An arginine in a loop of the target, a WYL domain-containing protein from an unclassified Nitrosospira, stood out at the binding site because it formed a salt bridge with the starting nanobody. The site also took in the strand leading up to it and a neighboring helix. All structures and binding effects described here were computed, and none was measured.

Target sequence: MFETIKQKNRTGPVPRRTDLETTLCEAIRSKTRIRLHYKNEGHFRTFEPYIIYESAGRILVAGVQIKDDSRTLSTSGWREFEVDWVNTILRIRETFRPDPEFSPFKAKFGTNVICVVDRI

Starting nanobody: DVQLVESGGGLVQPGGSLRLSCAYSGSISNIIFLDWYRQAPGKERELVAGINIPVGGSADSTNYADSVKGRFTISRDSAKNTVYLQMNSLKPEDTAVYYCNAIVYRGGGRYDYWGQGTQVTVSS

Co-folded model of the target and the binder:
């Protein structure tokens, strides 16, 4: 058994990451792009956060990925991340204009929306 | 509000070194960027080096203007609320007023705060 630890320890309770939720909500409200480091990935992703919501006991942030720094893929599109597995957030200078087709009223978001982008 | 106070400027010969300091205070918990800019006479203010402060478990992210890479180092001591610019191998073209800048993110807006500046003169 390795004594080295992995991110998101598998033993004992993991506190909810309110610092990350607050940071993500600030980026959502300001329509600011972020870079995030997720799970044990060796790279950052550039991401436009739209909404934070609760689903099945998990807190999710969803939005549009612009870039994956792995350099092997040019991948853009809608992505969802479990906030508890986000390691690092960098707020960056670029902003975004929200997709006019985005709707916070889709059934998947339910009644458990924590924060959502202002489309105007 | 954030207050910024620069120090450490002065006169130095080419090839010399200086360390600039910027003490920041006030409502500092929401600082996103701590940057050094410079402005030479008759020129636009330009970014020299910057720190992007992450949320989570990573170290600060740093960036540099091409003209100073390998010669200048930005660092931060969070316990002292101070950002530093170590300037080595100084050249006459580094002569400028150096400004500390903080960008704060609050209430859906971004706010810039500036220090008064410190003069760096590189002259033989």
């Amino acid at each position: 058994m390795f004594e080295t630890i992995k991110q998101k320890n598998r033993t004992g309770p993991v506190p909810r990451r309110t610092d990350l939720e607050t940071t993500l909500c600030e980026a959502i409200r300001s329509k600011t792009r972020i870079r995030l480091h997720y799970k044990n990935e060796g790279h950052f992703r550039t991401f436009e956060p739209y909404i934070i919501y609760e689903s099945a006991g998990r807190i999710l942030v969803a939005g549009v990925q612009i870039k994956d720094d792995s350099r092997t893929l040019s991948t853009s599109g809608w992505r969802e991340f479990e906030v508890d597995w986000v390691n690092t957030i960098l707020r960056i200078r670029e902003t975004f204009r929200p997709d006019p087709e985005f709707s916070p009223f889709k059934a998947k978001f339910g009644t458990n929306v924590i924060c959502v982008v202002d489309r105007i | 509000d954030v207050q910024l106070v620069e120090s450490g400027g002065g006169l130095v010969q080419p090839g010399g070194s200086l360390r600039l300091s910027c003490a920041y205070s006030g409502s500092i918990s929401n600082i996103i960027f701590l940057d050094w800019y410079r402005q030479a006479p008759g020129k636009e203010r330009e970014l020299v080096a910057g720190i992007n402060i992450p949320v989570g478990g990573s170290a600060d992210s740093t960036n540099y203007a091409d003209s100073v890479k390998g010669r200048f180092t930005i660092s931060r001591d969070s316990a002292k609320n101070t950002v530093y610019l170590q300037m080595n191998s100084l050249k006459p073209e580094d002569t400028a007023v150096y400004y500390c800048n903080a960008i704060v993110y609050r209430g859906g807006g971004r706010y810039d705060y500036w220090g008064q500046g410190t003069q760096v003169t590189v002259s033989s």

Numbering runs sequentially along each chain and follows no antibody scheme. The arginine, target R93, paired with D35 in CDR1, the binder's first recognition loop. CDR2 lay along the target strand from T88 to R91, while CDR3 placed Y105 against target E26, S30 and T32. Each trial edited the parent, meaning the best binder so far, and was judged against it.

## Trial 1: Positions 52, 54 and 105

The edits were N52→D, P54→W and Y105→H. N52 and P54 rested on target L90, with N52 also hydrogen-bonded to the target R91 backbone and Y105 to target T32. Predicted affinity was lower, and the parent was kept. The variant could not be placed reliably, so any reason is an inference: tryptophan may have been too bulky, and aspartate lacks asparagine's side-chain hydrogen-bond donor.

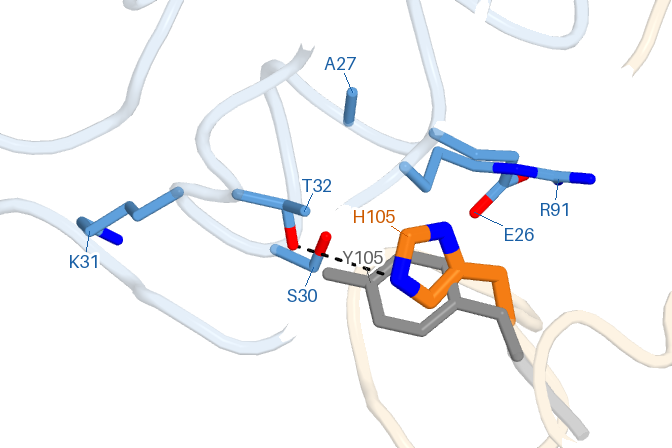
Y105→H beside target E26, S30 and T32, with the old side chain gray, the new one orange and target residues blue. Dashes in these pictures mark polar contacts in a single prediction; the discussion ignores those that don't recur across predictions.

## Trial 2: Positions 57, 103 and 108

G57→A, I103→F and G108→D altered residues that only brushed the target, at N87 and T88, at R93 and at S30, respectively. Predicted affinity was essentially unchanged, and the edits were not retained. F103 lay against target R93, binder D112 gained a salt bridge to it, and binder Y105 reached target R91. These gains may have been offset as binder S61 left target L90 and D108 found no steady partner.

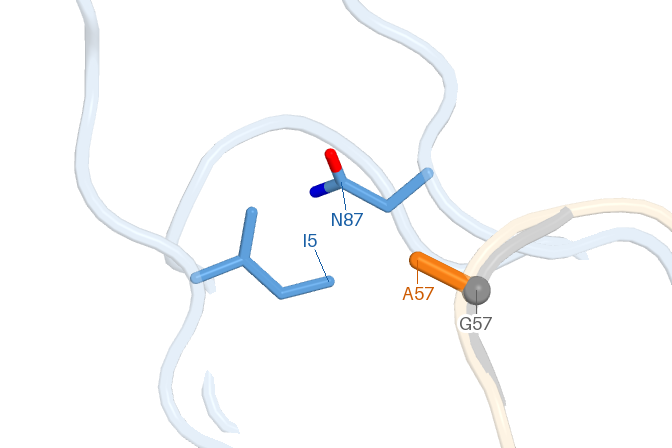
G57→A near target I5 and N87.

## Trial 3: Positions 32, 54 and 105

I32→Q, P54→L and Y105→I replaced side chains lying against target R91, L90 and the patch around T32, respectively. The combination was computed to be strongly unfavorable and gave no dependable binding geometry. A polar glutamine may have covered the hydrocarbon stem of target R91 poorly, and losing proline may have loosened CDR2.

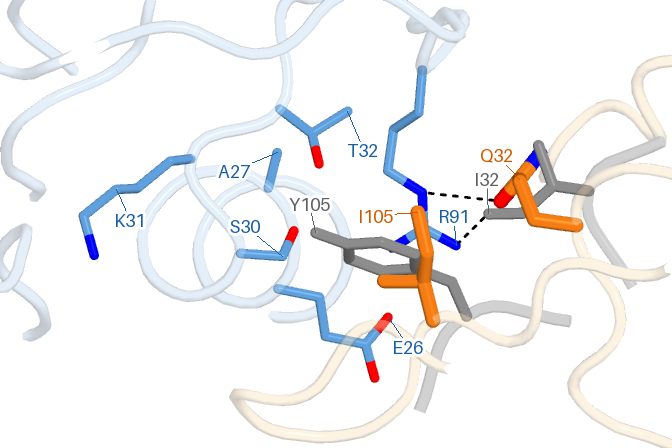
Y105→I and I32→Q with target E26, S30, T32 and R91.

## Trial 4: The same three positions

The same contacts were altered by I32→L, P54→H and Y105→R. This variant had lower predicted affinity than the parent, and its contacts were uncertain. Arginine could in principle pair with target E26, but any such benefit did not carry the set. Histidine may have suited the nonpolar target L90 less well than proline.

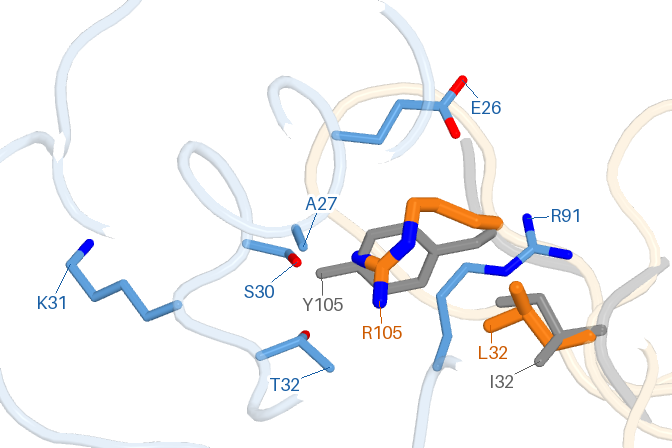
Y105→R and I32→L, overlaid on the parent's pose, near target E26, T32 and R91.

## Trial 5: Positions 28, 55 and 105

I28→T changed a residue with no lasting target contact, and V55→I enlarged one that touched target T23 and paired its backbone with target I89. Y105→F removed the hydroxyl near target T32. Predicted affinity was much lower. No reliable structure emerged to explain so large a response to modest edits, although crowding at position 55 was one possibility.

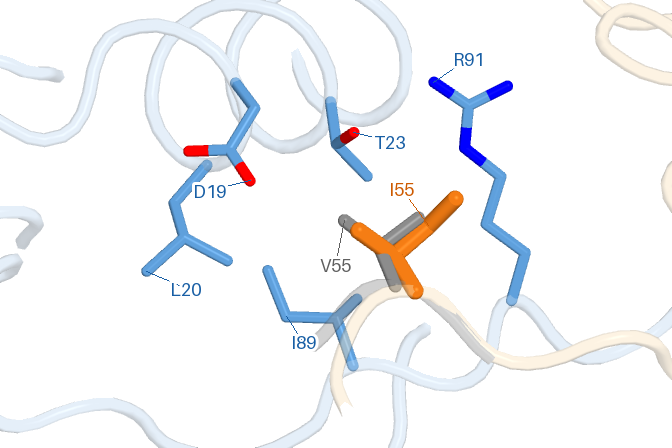
V55→I among target D19, L20, T23 and I89.

## Trial 6: Positions 35 and 105

D35→T removed the acid paired with target R93, while Y105→R replaced the ring beside target S30 and T32. Together they were computed to be highly unfavorable. The new arrangement was unresolved, but threonine cannot form a salt bridge, and both edits made the binder more positive near target R91 and R93, a plausible source of repulsion.

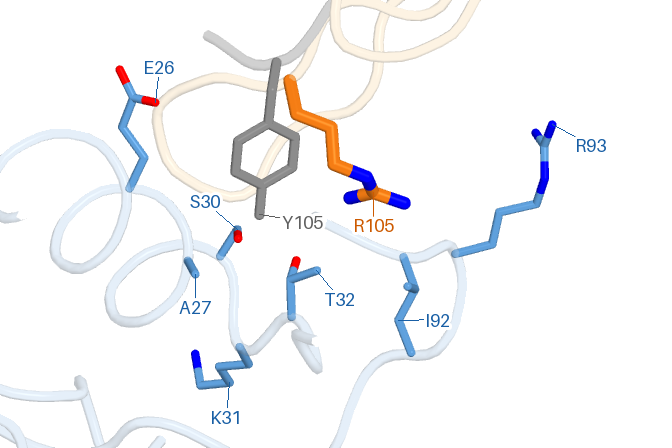
Y105→R, overlaid on the parent's pose, with target E26, S30, T32 and R93.

## Trial 7: Positions 35, 53 and 105

D35→P and Y105→Q revisited those contacts, joined by I53→V at a residue whose backbone hydrogen-bonded to target R91. The result was far lower predicted affinity, with no trustworthy placement. Proline removed the charge facing target R93 and may also have distorted the binder's backbone. The starting design remained the parent.

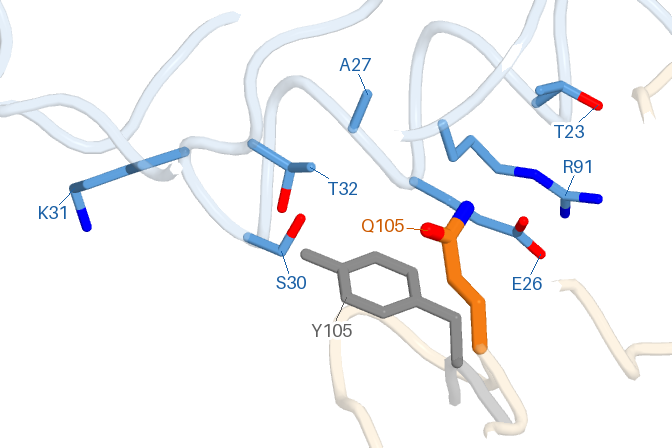
Y105→Q, overlaid on the parent's pose, beside target E26, S30 and T32.

## Trial 8: Positions 57 and 58

G57→D and S58→G shifted a glycine one step along CDR2. G57 had grazed target N87 and T88, and S58 had hydrogen-bonded to the latter. Predicted affinity was higher, and the variant became the parent.

D57 formed a backbone-to-backbone hydrogen bond with target N87, G58 bonded to target T88 through its backbone, and binder Y105 gained contact with target R91. Because glycine permits unusual backbone angles, moving it may have let the loop follow the target strand more closely. Neither edit was tested alone.

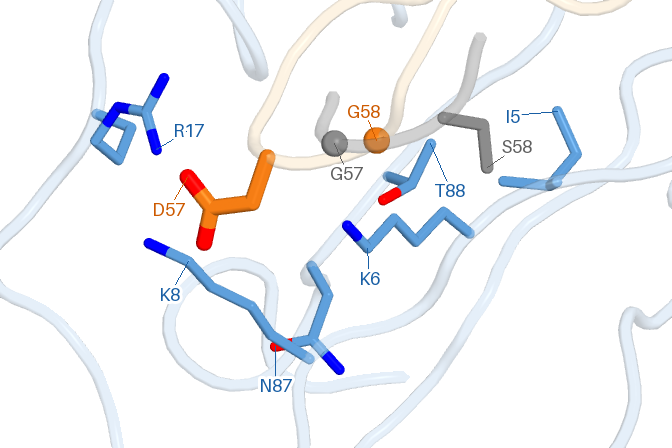
G57→D and S58→G near target K8, N87 and T88.

## Trial 9: Positions 31, 103 and 105

I31→E and I103→L changed residues at the fringes of target R91 and R93, respectively. Y105→I replaced the ring then touching target E26, T32 and R91. The set was computed to be very unfavorable and was discarded. Its contacts could not be established, leaving the cause unclear, but offering an acid near target R91 was evidently not sufficient.

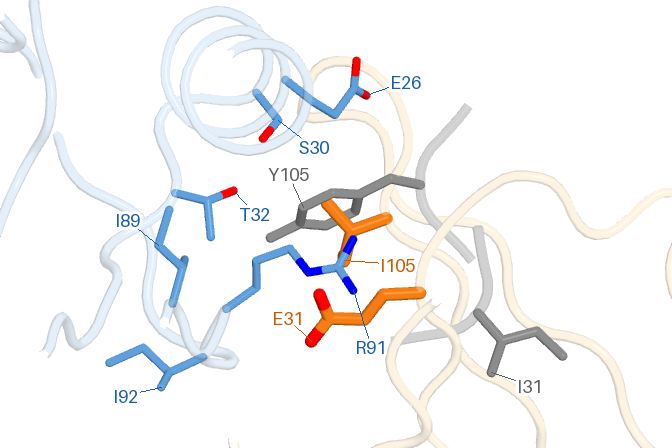
Y105→I and I31→E, overlaid on the parent's pose, with target E26, T32 and R91.

## Trial 10: Positions 54, 56 and 108

This trial combined P54→Y, G56→P and G108→E. P54 sat on target L90, G56 skimmed target residues including L20 and N87, and the G108 backbone hydrogen-bonded to target E26. Predicted affinity was sharply lower, and no convincing complex was found. Relocating proline may have bent CDR2 away from the strand, while the new glutamate risked repelling target E26.

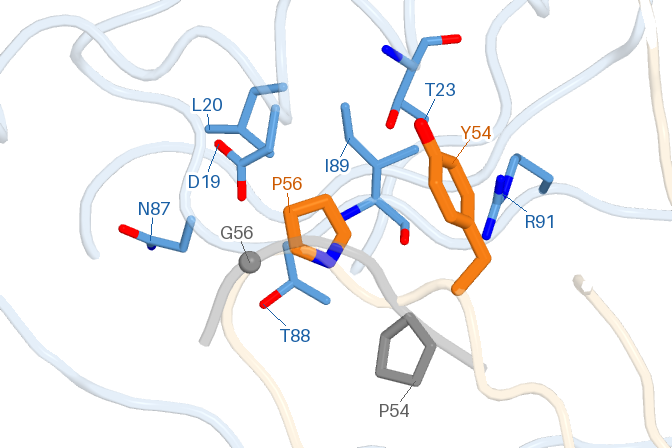
P54→Y and G56→P, overlaid on the parent's pose, near target L20, N87 and I89.

## Trial 11: Three glycines

G58→Y, G107→A and G108→S added side chains where there had been none. The G58 and G108 backbones had bonded to target T88 and E26, respectively, and G107 had lightly touched target E26 and R29. These edits were computed to be strongly unfavorable. With the geometry uncertain, one reasonable inference is that at least one loop relied on glycine's small size or flexibility.

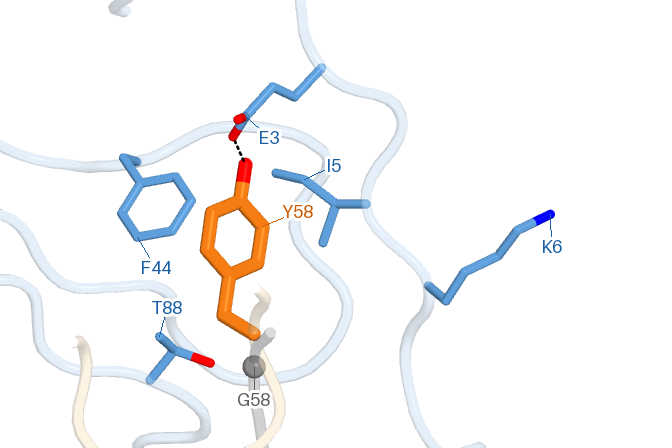
G58→Y with target I5, F44 and T88.

## Trial 12: Positions 32, 52 and 109

I32→V trimmed the side chain on target R91, and N52→S shortened the one touching target L90 and bonding to the R91 backbone. G109→K added a charge at a position without a steady partner. Predicted affinity was much higher, and all three edits passed into the new parent.

V32 and S52 kept their interactions with target R91, although S52 no longer leaned on target L90, and K109 made no persistent contact. Binder F33 gained contact with target R91, binder N63 hydrogen-bonded to target R93, and the binder G107 backbone bonded to target E26. Binder Y105 lost its hydrogen bond to target T32. Smaller side chains may have let the binder settle more snugly, but no single edit could be credited.

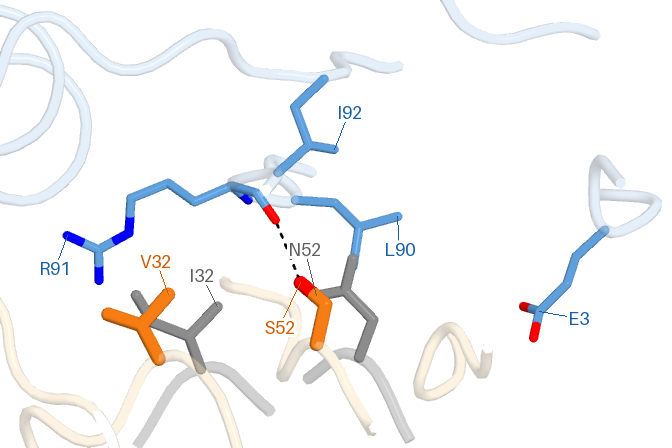
N52→S and I32→V beside target L90, R91 and I92.

## Trial 13: Positions 32, 52 and 107

V32→E and S52→E put acids at positions contacting target R91, while G107→W enlarged a residue whose backbone bonded to target E26. The variant showed far lower predicted affinity and had no well-defined pose. Despite the nearby positive charge, position 52 had addressed the arginine's backbone, where a long, charged glutamate probably fitted poorly. Tryptophan may also have disturbed CDR3.

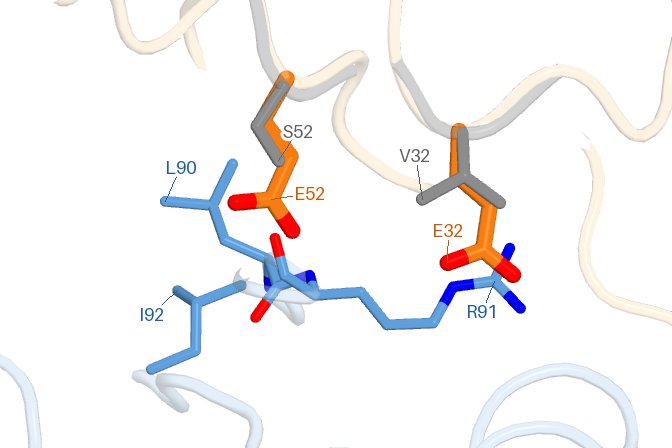
S52→E and V32→E, overlaid on the parent's pose, against target L90, R91 and I92.

## Trial 14: Positions 35, 53 and 57

The edits were D35→Y, I53→M and D57→E. In this parent, D35 and D57 formed salt bridges with target R93 and K8, respectively, and I53 grazed target I89 and L90. The change was computed to be highly unfavorable. New contacts could not be assigned, but losing the acid at position 35 was a likely contributor, as in trials 6 and 7.

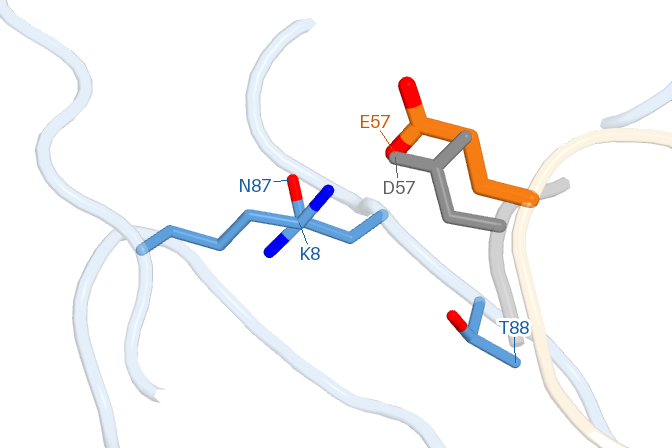
D57→E, overlaid on the parent's pose, near target K8, N87 and T88.

## Trial 15: Positions 56, 105 and 106

G56→T, Y105→H and R106→Y came together. G56 had brushed target R17, L20 and N87, Y105 had rested on target S30 and T32, and R106 had just reached target E26. Predicted affinity was much lower, so the parent from trial 12 stayed. No dependable structure showed why, though threonine, like proline earlier, may have restricted the backbone at position 56.

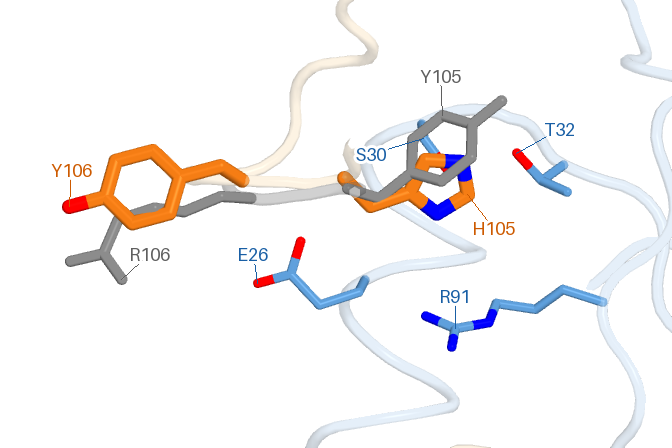
Y105→H and R106→Y with target E26, S30, T32 and R91.

## Trial 16: Positions 29, 33 and 105

S29→R changed a binder residue with no stable target contact. F33→I and Y105→L replaced aromatic rings, the first lying across target R91, I92 and R93, the second on target S30 and T32. The combination was computed to be favorable and became the parent.

I33 preserved its predecessor's contacts, L105 retained target T32, and binder R29 remained unengaged. Binder S52 now touched target L90, the binder I53 backbone bonded to target R91 again, and binder R110 hydrogen-bonded to the target R93 backbone. The smaller hydrophobic side chains may have allowed a closer fit. Tyrosine at 105 was therefore dispensable in this setting, and earlier losses involving it may have reflected the particular replacement or its companion edits.

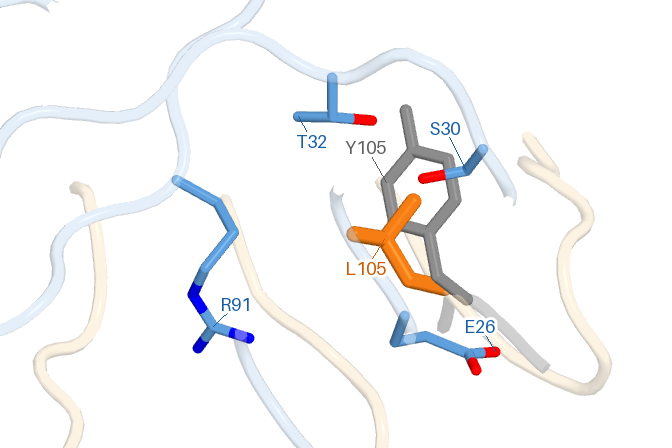
Y105→L beside target E26, S30, T32 and R91.

## Trial 17: Positions 35, 55 and 107

D35→F replaced the partner of target R93, and V55→P altered a residue touching target D19 and T23 and pairing with the I89 backbone. G107→N changed a glycine bonded to target E26. Predicted affinity was far lower, and the edits were dropped. Although the pose was uncertain, phenylalanine cannot sustain a salt bridge and proline lacks a backbone amide hydrogen, so either could have cost an anchor.

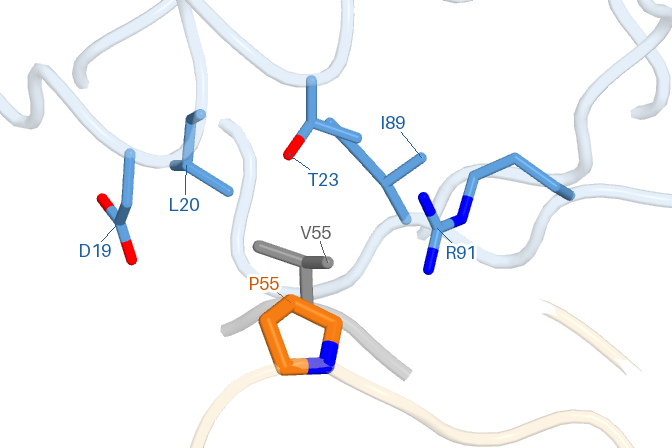
V55→P, overlaid on the parent's pose, among target D19, T23 and I89.

## What the predictions favored

The best design came from trial 16 and had much higher predicted affinity than the start, with a confidently modelled interface. It carried S29→R, I32→V, F33→I, N52→S, G57→D, S58→G, Y105→L and G109→K.

Final nanobody: DVQLVESGGGLVQPGGSLRLSCAYSGSIRNIVILDWYRQAPGKERELVAGISIPVGDGADSTNYADSVKGRFTISRDSAKNTVYLQMNSLKPEDTAVYYCNAIVLRGGKRYDYWGQGTQVTVSS

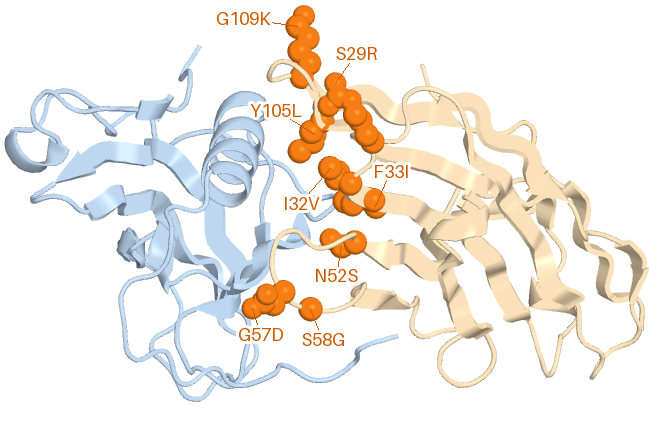
The whole final complex, with the target pale blue, the binder pale orange and side chains that differ from the start as orange spheres.

The predictions favored a binder that held the target stretch from N87 to R93. In CDR1, this meant an aspartate at 35 for target R93 and compact hydrophobic residues at 32 and 33 against target R91 to R93. In CDR2, it meant a small hydrogen-bonding residue at 52, proline at 54 on target L90, and V55 and D57 pairing with the target backbone, with D57 also meeting target K8. In CDR3, leucine at 105 sufficed against target T32, the backbone of 106 to 108 bonded to target E26, and I103 and R110 lay against target R93.

The predictions disfavored variants that removed the binder's acid at 35, put acids at 52, replaced P54 or V55, or added side chains at 56 or 107 or a bulky one at 58. Because every trial combined edits, these are patterns across variants, and the cost of each edit alone remains unknown.